The target was a DUF3846 domain-containing protein from Mucilaginibacter sp. JRF, possibly just one domain of it: MHLPKVITGILIDSTKKEINVIQVENTLRAICPLLDCKKIIELKLDGNTLCLDEQGLLDQSLDKKHFRFFEIQFKGNGLVLGKIKNGEFTNVSKSVAWVSERVTFL

The starting binder was a nanobody of 117 residues: QVQLVESGGGLVQAGDSLRLSCAASGRTFGIWVMGWFRQAPGKERERVASIFLIFGQIDYADSVKGRFTISRDNAKRTLYLQMNTLKPEDTAVYYCAAVDRDGKVYWGQGTQVTVSS

Everything said here about structure and binding was inferred by computation, not observed. Residues are numbered sequentially along each chain, without an antibody numbering scheme.

The target's site combined two strands, carrying I41 and L43 on one and I72 to F74 on the other, with helical L57 and L58. The binder's W32, in CDR1, spanned L43, L57, I72 and F74. CDR2 lay against the strands, while CDR3 reached from I72 and Q73 to L57, L58 and Q60. From the framework, F37 covered the target's L58 and R47 formed a salt bridge with its E54.

## Candidate 1

We begin in CDR3 with D102S and G103S, whose predicted effect was positive. Position 102 gave up a salt bridge with the target's R68, but S103 hydrogen-bonded to the backbone of Q73, which glycine had only grazed. That bond may have outweighed the loss, though neither change was tested alone. Both were carried forward.

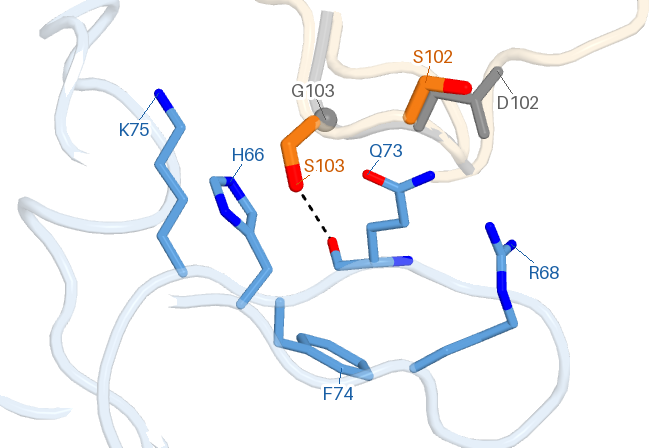
G103S and D102S near the target's R68 and Q73, with old side chains gray, new ones orange and target residues blue. Only one of the repeated predictions is pictured each time, with dashes for its possible hydrogen bonds; the text goes by what most predictions agree on, which may be fewer bonds.

## Candidate 2

F52P in CDR2, together with S103Q, was strongly disfavored by the calculation. F52 had covered the target's I41 and L43, and proline both removes the aromatic ring and constrains the backbone. No reliable binding arrangement emerged, so new contacts could not be read.

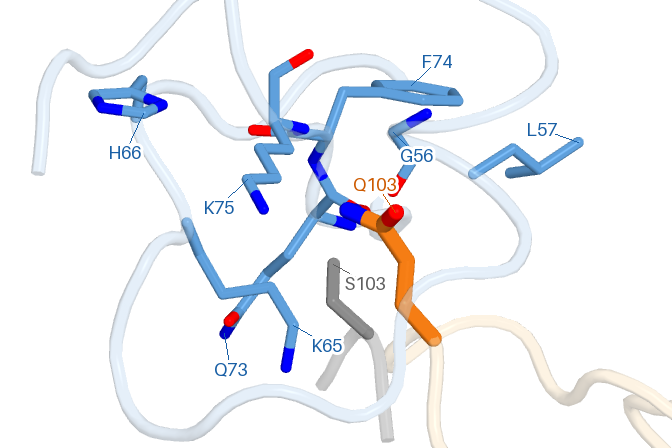
S103Q near the target's L57, Q73 and K75.

## Candidate 3

With F55M in CDR2 and S103Q, the modelled interface deteriorated sharply. F55 had rested against the target's L43 and I72, which methionine only brushed. Q103 traded the backbone bond with Q73 for bonds to the target's G56 and L57 backbone. Looser hydrophobic packing may have outweighed these gains.

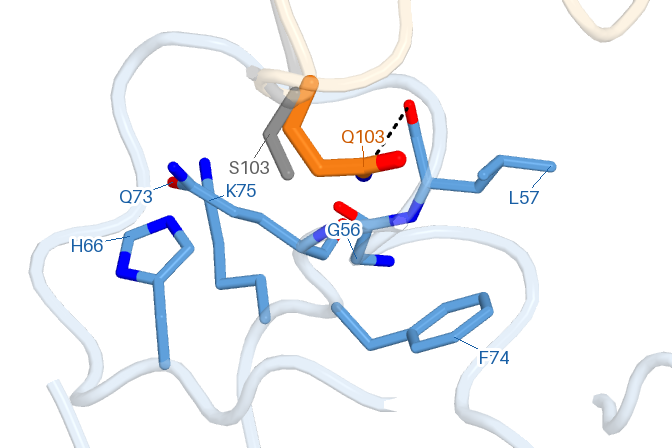
S103Q among the target's G56, L57 and Q73.

## Candidate 4

F52I and R101K had a strongly negative predicted effect. The ring over the target's I41 and L43 was gone, as was the CDR3 arginine that lay along I72. The complex could not be modelled with confidence, leaving each change's share unknown.

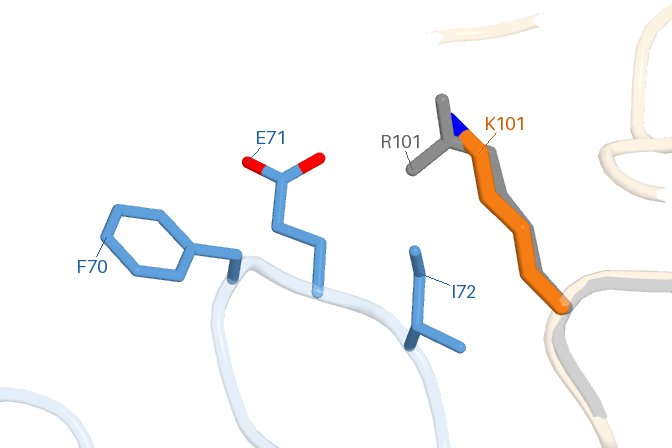
R101K beside the target's F70, E71 and I72.

## Candidate 5

The calculation disfavored R101I with S103Q. Isoleucine kept the contact with the target's I72 and the backbone bond to Q73, while Q103 retained serine's bond and also leaned against Q73. These contacts did not explain the decline.

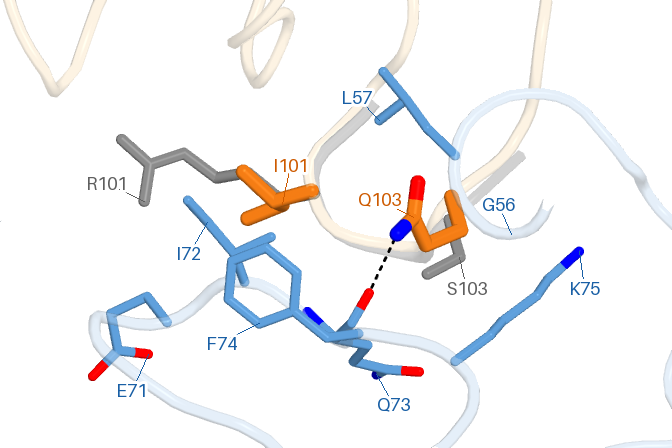
S103Q and R101I near the target's I72 and Q73.

## Candidate 6

R101M and K104T left the modelled interface essentially unchanged. Methionine reproduced arginine's contacts with the target's I72 and Q73, and position 104 remained at the fringe of Q60. This suggested that arginine's long aliphatic stem mattered more than its charge. Neither change was kept.

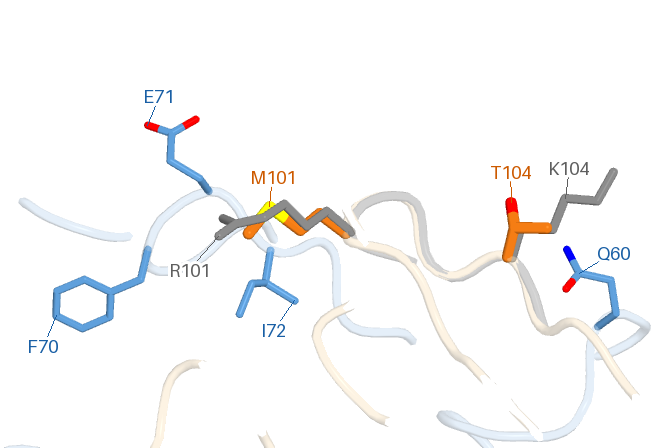
R101M and K104T with the target's Q60 and I72.

## Candidate 7

For W32F with S103R, the predicted effect was strongly negative. Tryptophan had bridged the target's L43, L57, I72 and F74, a spread that a smaller ring may struggle to cover. Arginine also added bulk where serine had bonded to Q73. Without a dependable model of the complex, either could have been responsible.

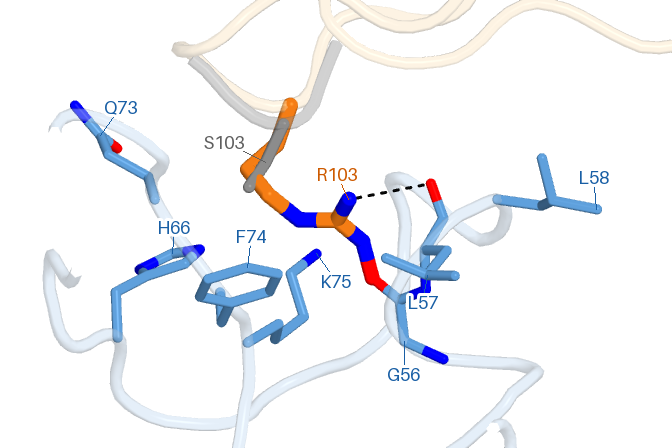
S103R near the target's L57, L58 and Q73.

## Candidate 8

F52S and S103A were heavily disfavored by the calculation. Serine offered little to the target's greasy I41 and L43, and alanine had no hydroxyl to offer Q73. Again, the binder's placement was too uncertain to interpret.

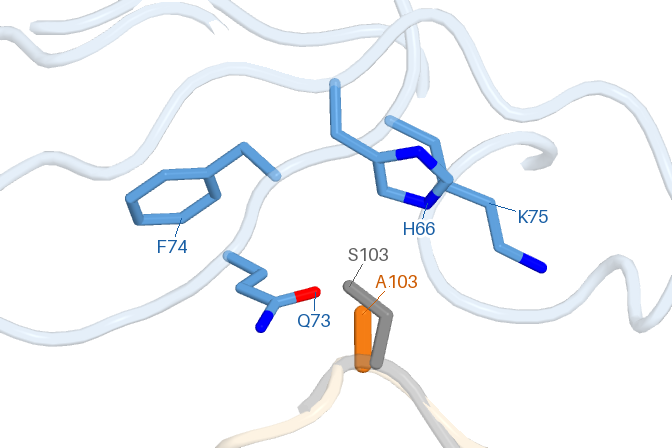
S103A laid onto the earlier design's pose, near the target's Q73 and K75.

## Candidate 9

The modelled interface deteriorated with I54S and Q57T, both in CDR2. Serine nearly lost touch with the target's I72. Threonine kept glutamine's contact with L43 and its bond to the K44 backbone, but lost the bond to E42. The shorter side chains probably gave up more than was recovered through new contacts from the binder's F52, F55 and R101.

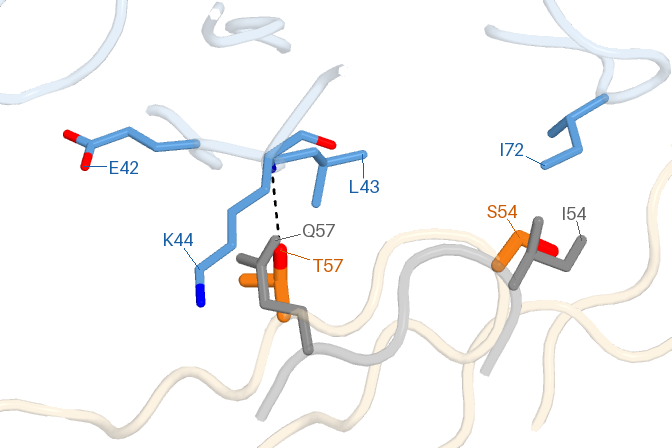
Q57T and I54S beside the target's E42, L43, K44 and I72.

## Candidate 10

R101S alone had a negative predicted effect. The backbone-to-backbone bond with the target's Q73 survived, but the contact with I72 disappeared. Set beside the methionine result, this suggested that position 101 needed enough nonpolar length to reach I72.

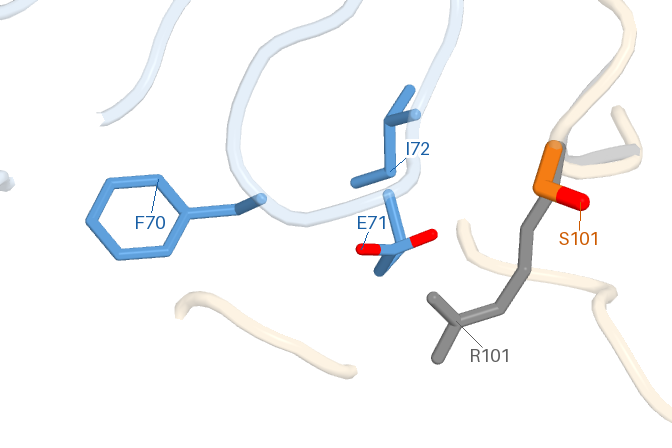
R101S next to the target's F70, E71 and I72.

## Candidate 11

With F52M alone, the modelled interface deteriorated severely. Methionine still reached the target's I41 and L43, and the binder's Q57 gained a contact with K44, so lost contacts were not the explanation. A flat, rigid ring may fit here in a way that a flexible chain cannot, consistent with the earlier replacements of F52.

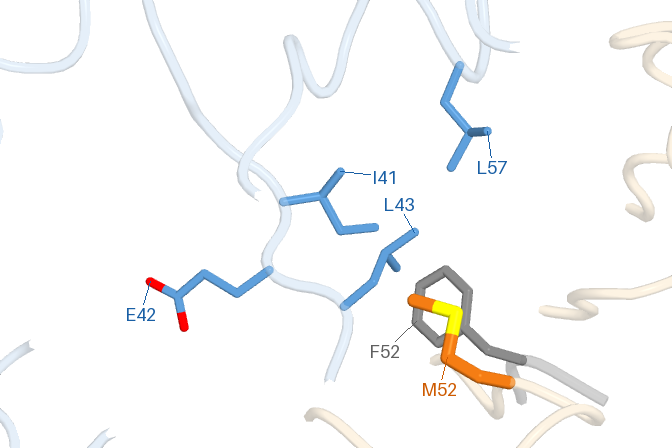
F52M near the target's I41, L43 and L57.

## Candidate 12

V105T, in CDR3, was favored by the calculation. Valine had leaned on the target's L58 and Q60. Threonine made less of those contacts, but kept the backbone bond to Q60 and added a hydrogen bond to the L57 backbone. A hydroxyl on a side chain of similar size plausibly suited this helical backbone, even though the binder's W32 lost contact with L57. T105 joined the best design so far.

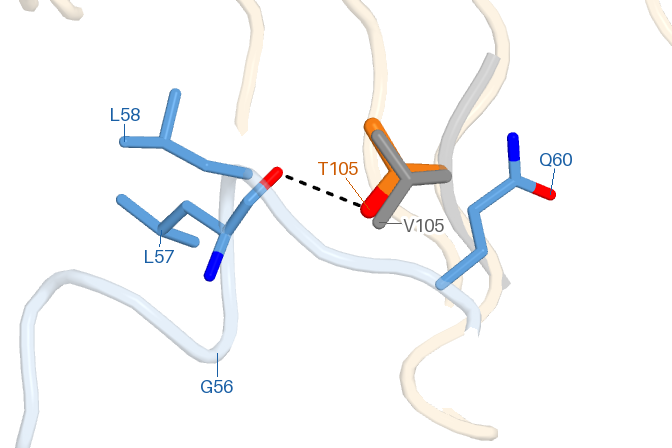
V105T beside the target's L57, L58 and Q60.

## Candidate 13

The predicted effect of F52L with F55P was strongly negative. Together they removed both CDR2 rings covering the target's I41, L43 and I72, and proline may also have distorted the loop. No trustworthy arrangement of the complex was found.

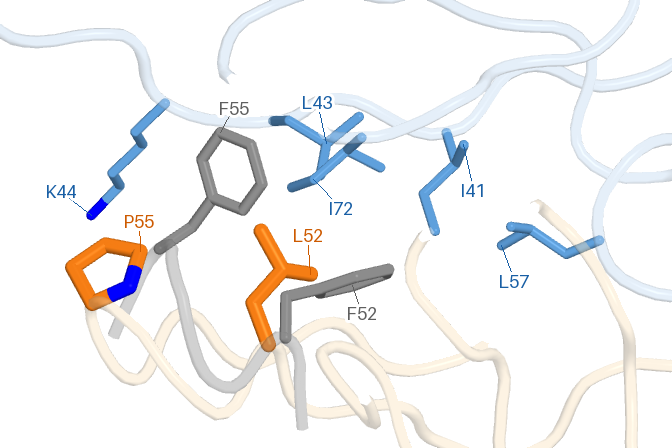
F52L and F55P near the target's I41, L43 and I72.

## Candidate 14

F55L by itself was strongly disfavored by the calculation. Leucine still met the target's L43 but no longer reached I72. The binder's I54 also lost I72, and its Q57 lost L43. The phenyl ring seemed to span the two strands and steady its neighbors, which neither leucine nor methionine matched.

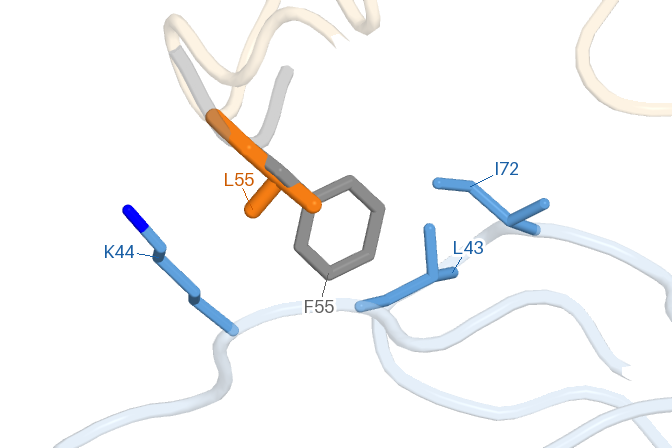
F55L with the target's L43, K44 and I72.

## Candidate 15

Under Q57M and S102H, the modelled interface deteriorated greatly. Methionine lay against the target's L43 and K44 but could not make glutamine's hydrogen bonds to the E42 and K44 backbone. Histidine gained a bond to Q73, and the binder's W32 took over from V99 against L57. As with threonine at 57, lost backbone bonds were a plausible, though not isolated, cause.

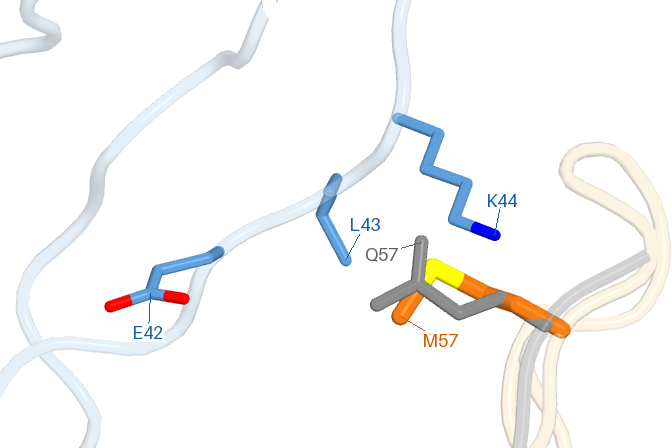
Q57M alongside the target's E42, L43 and K44.

## Candidate 16

S102R and T105D had a large negative predicted effect. Arginine, like serine, only skimmed the target's Q73. Aspartate gained contacts with L58 and Q60 but lost the bond to the L57 backbone, perhaps because a carboxylate cannot donate to a carbonyl. The binder's V99 and S103 also lost contacts, while W32 regained L57.

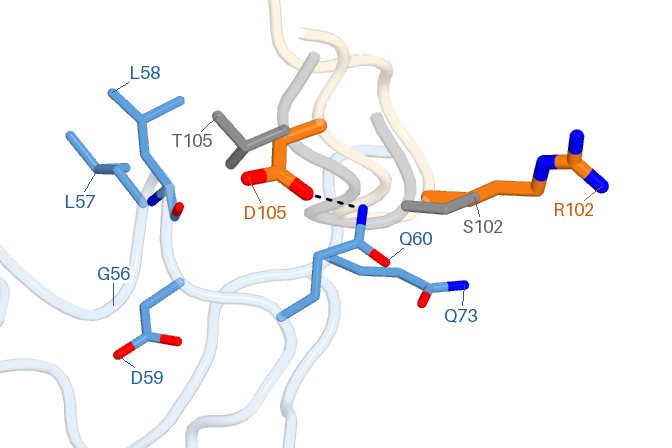
T105D and S102R near the target's L57, L58, Q60 and Q73.

## Candidate 17

With V33F in CDR1 and G56D in CDR2, the modelled interface improved. Phenylalanine settled against the target's L57, which valine had scarcely reached. The binder's W32 regained L57, its R47 met I41, and its Q57 shifted from L43 to K44. Binder position 56 made no lasting contact before or after, so fuller coverage of L57 was the likelier explanation, though an indirect effect of aspartate remained possible. Both changes were kept.

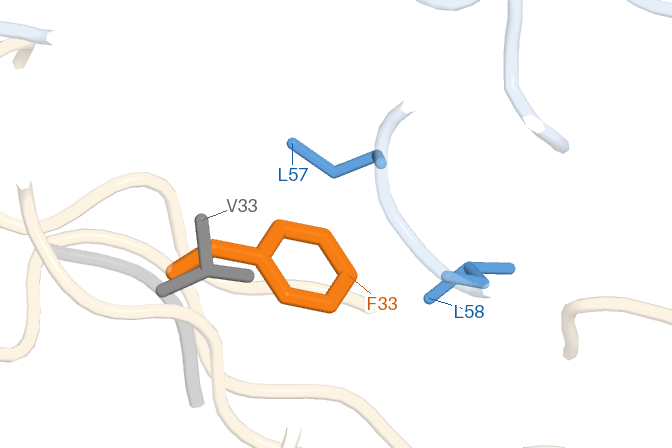
V33F beside the target's L57 and L58.

## Candidate 18

The calculation strongly disfavored V99Y with R101Y, both in CDR3. Y99 kept valine's contact with the target's L57 and added a bond to the Q73 backbone. Y101 retained its own backbone bond but lost I72. The binder's R47 also lost I41, while T105 gained contact with Q60. Two bulky rings may have crowded the loop.

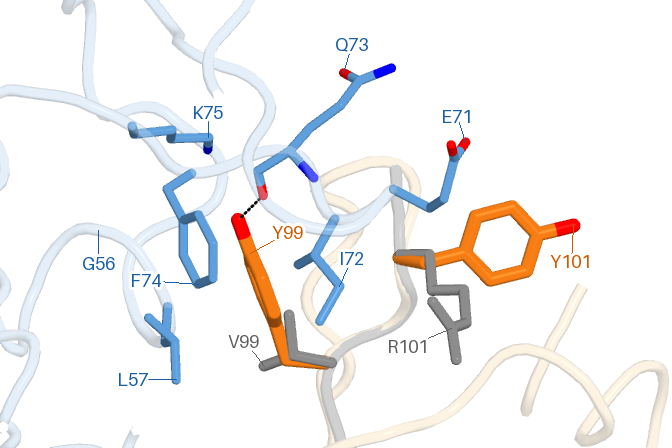
R101Y and V99Y near the target's L57, I72 and Q73.

## What the predictions favored

The best design overall was candidate 17, carrying V33F, G56D, D102S, G103S and V105T. Its interface was modelled with confidence and was predicted to be far better than the starting one.

Its sequence was: QVQLVESGGGLVQAGDSLRLSCAASGRTFGIWFMGWFRQAPGKERERVASIFLIFDQIDYADSVKGRFTISRDNAKRTLYLQMNTLKPEDTAVYYCAAVDRSSKTYWGQGTQVTVSS

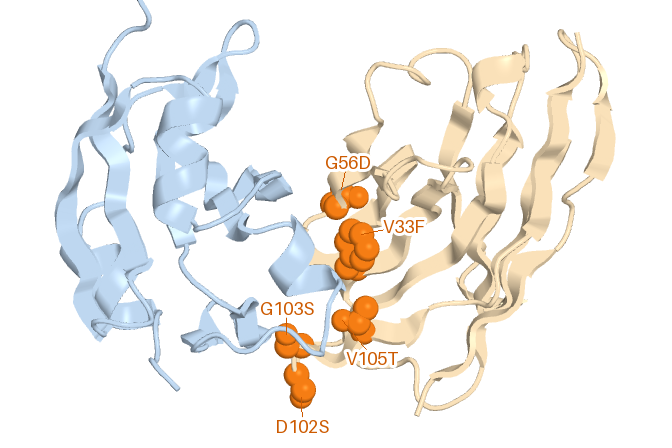
The whole final complex, with the target pale blue, the binder pale orange and side chains that differ from the start as orange spheres.

Against this target, the predictions favored aromatic coverage of the hydrophobic residues. The clearest cases were the binder's F52 over I41 and L43, and its F55 across L43 and I72. The binder's W32, F33 and V99 converged on L57, while its I54 and a long side chain at 101 covered I72. Framework F37 and W107 met L58, and R47 paired with E54, although these positions were never varied.

Around that patch, the calculation preferred polar side chains able to bond to the target's backbone: glutamine at 57 for E42 and K44, and threonine at 105 for L57. Small serines at 102 and 103, beside Q73, were favored as a pair.

The predictions argued most directly against replacing either CDR2 phenylalanine, even with another hydrophobic residue, and against shortening 101 to serine. Evidence from paired changes also cautioned against shrinking W32 or I54, replacing Q57, enlarging 99, 102 or 103, and placing a negative charge at 105.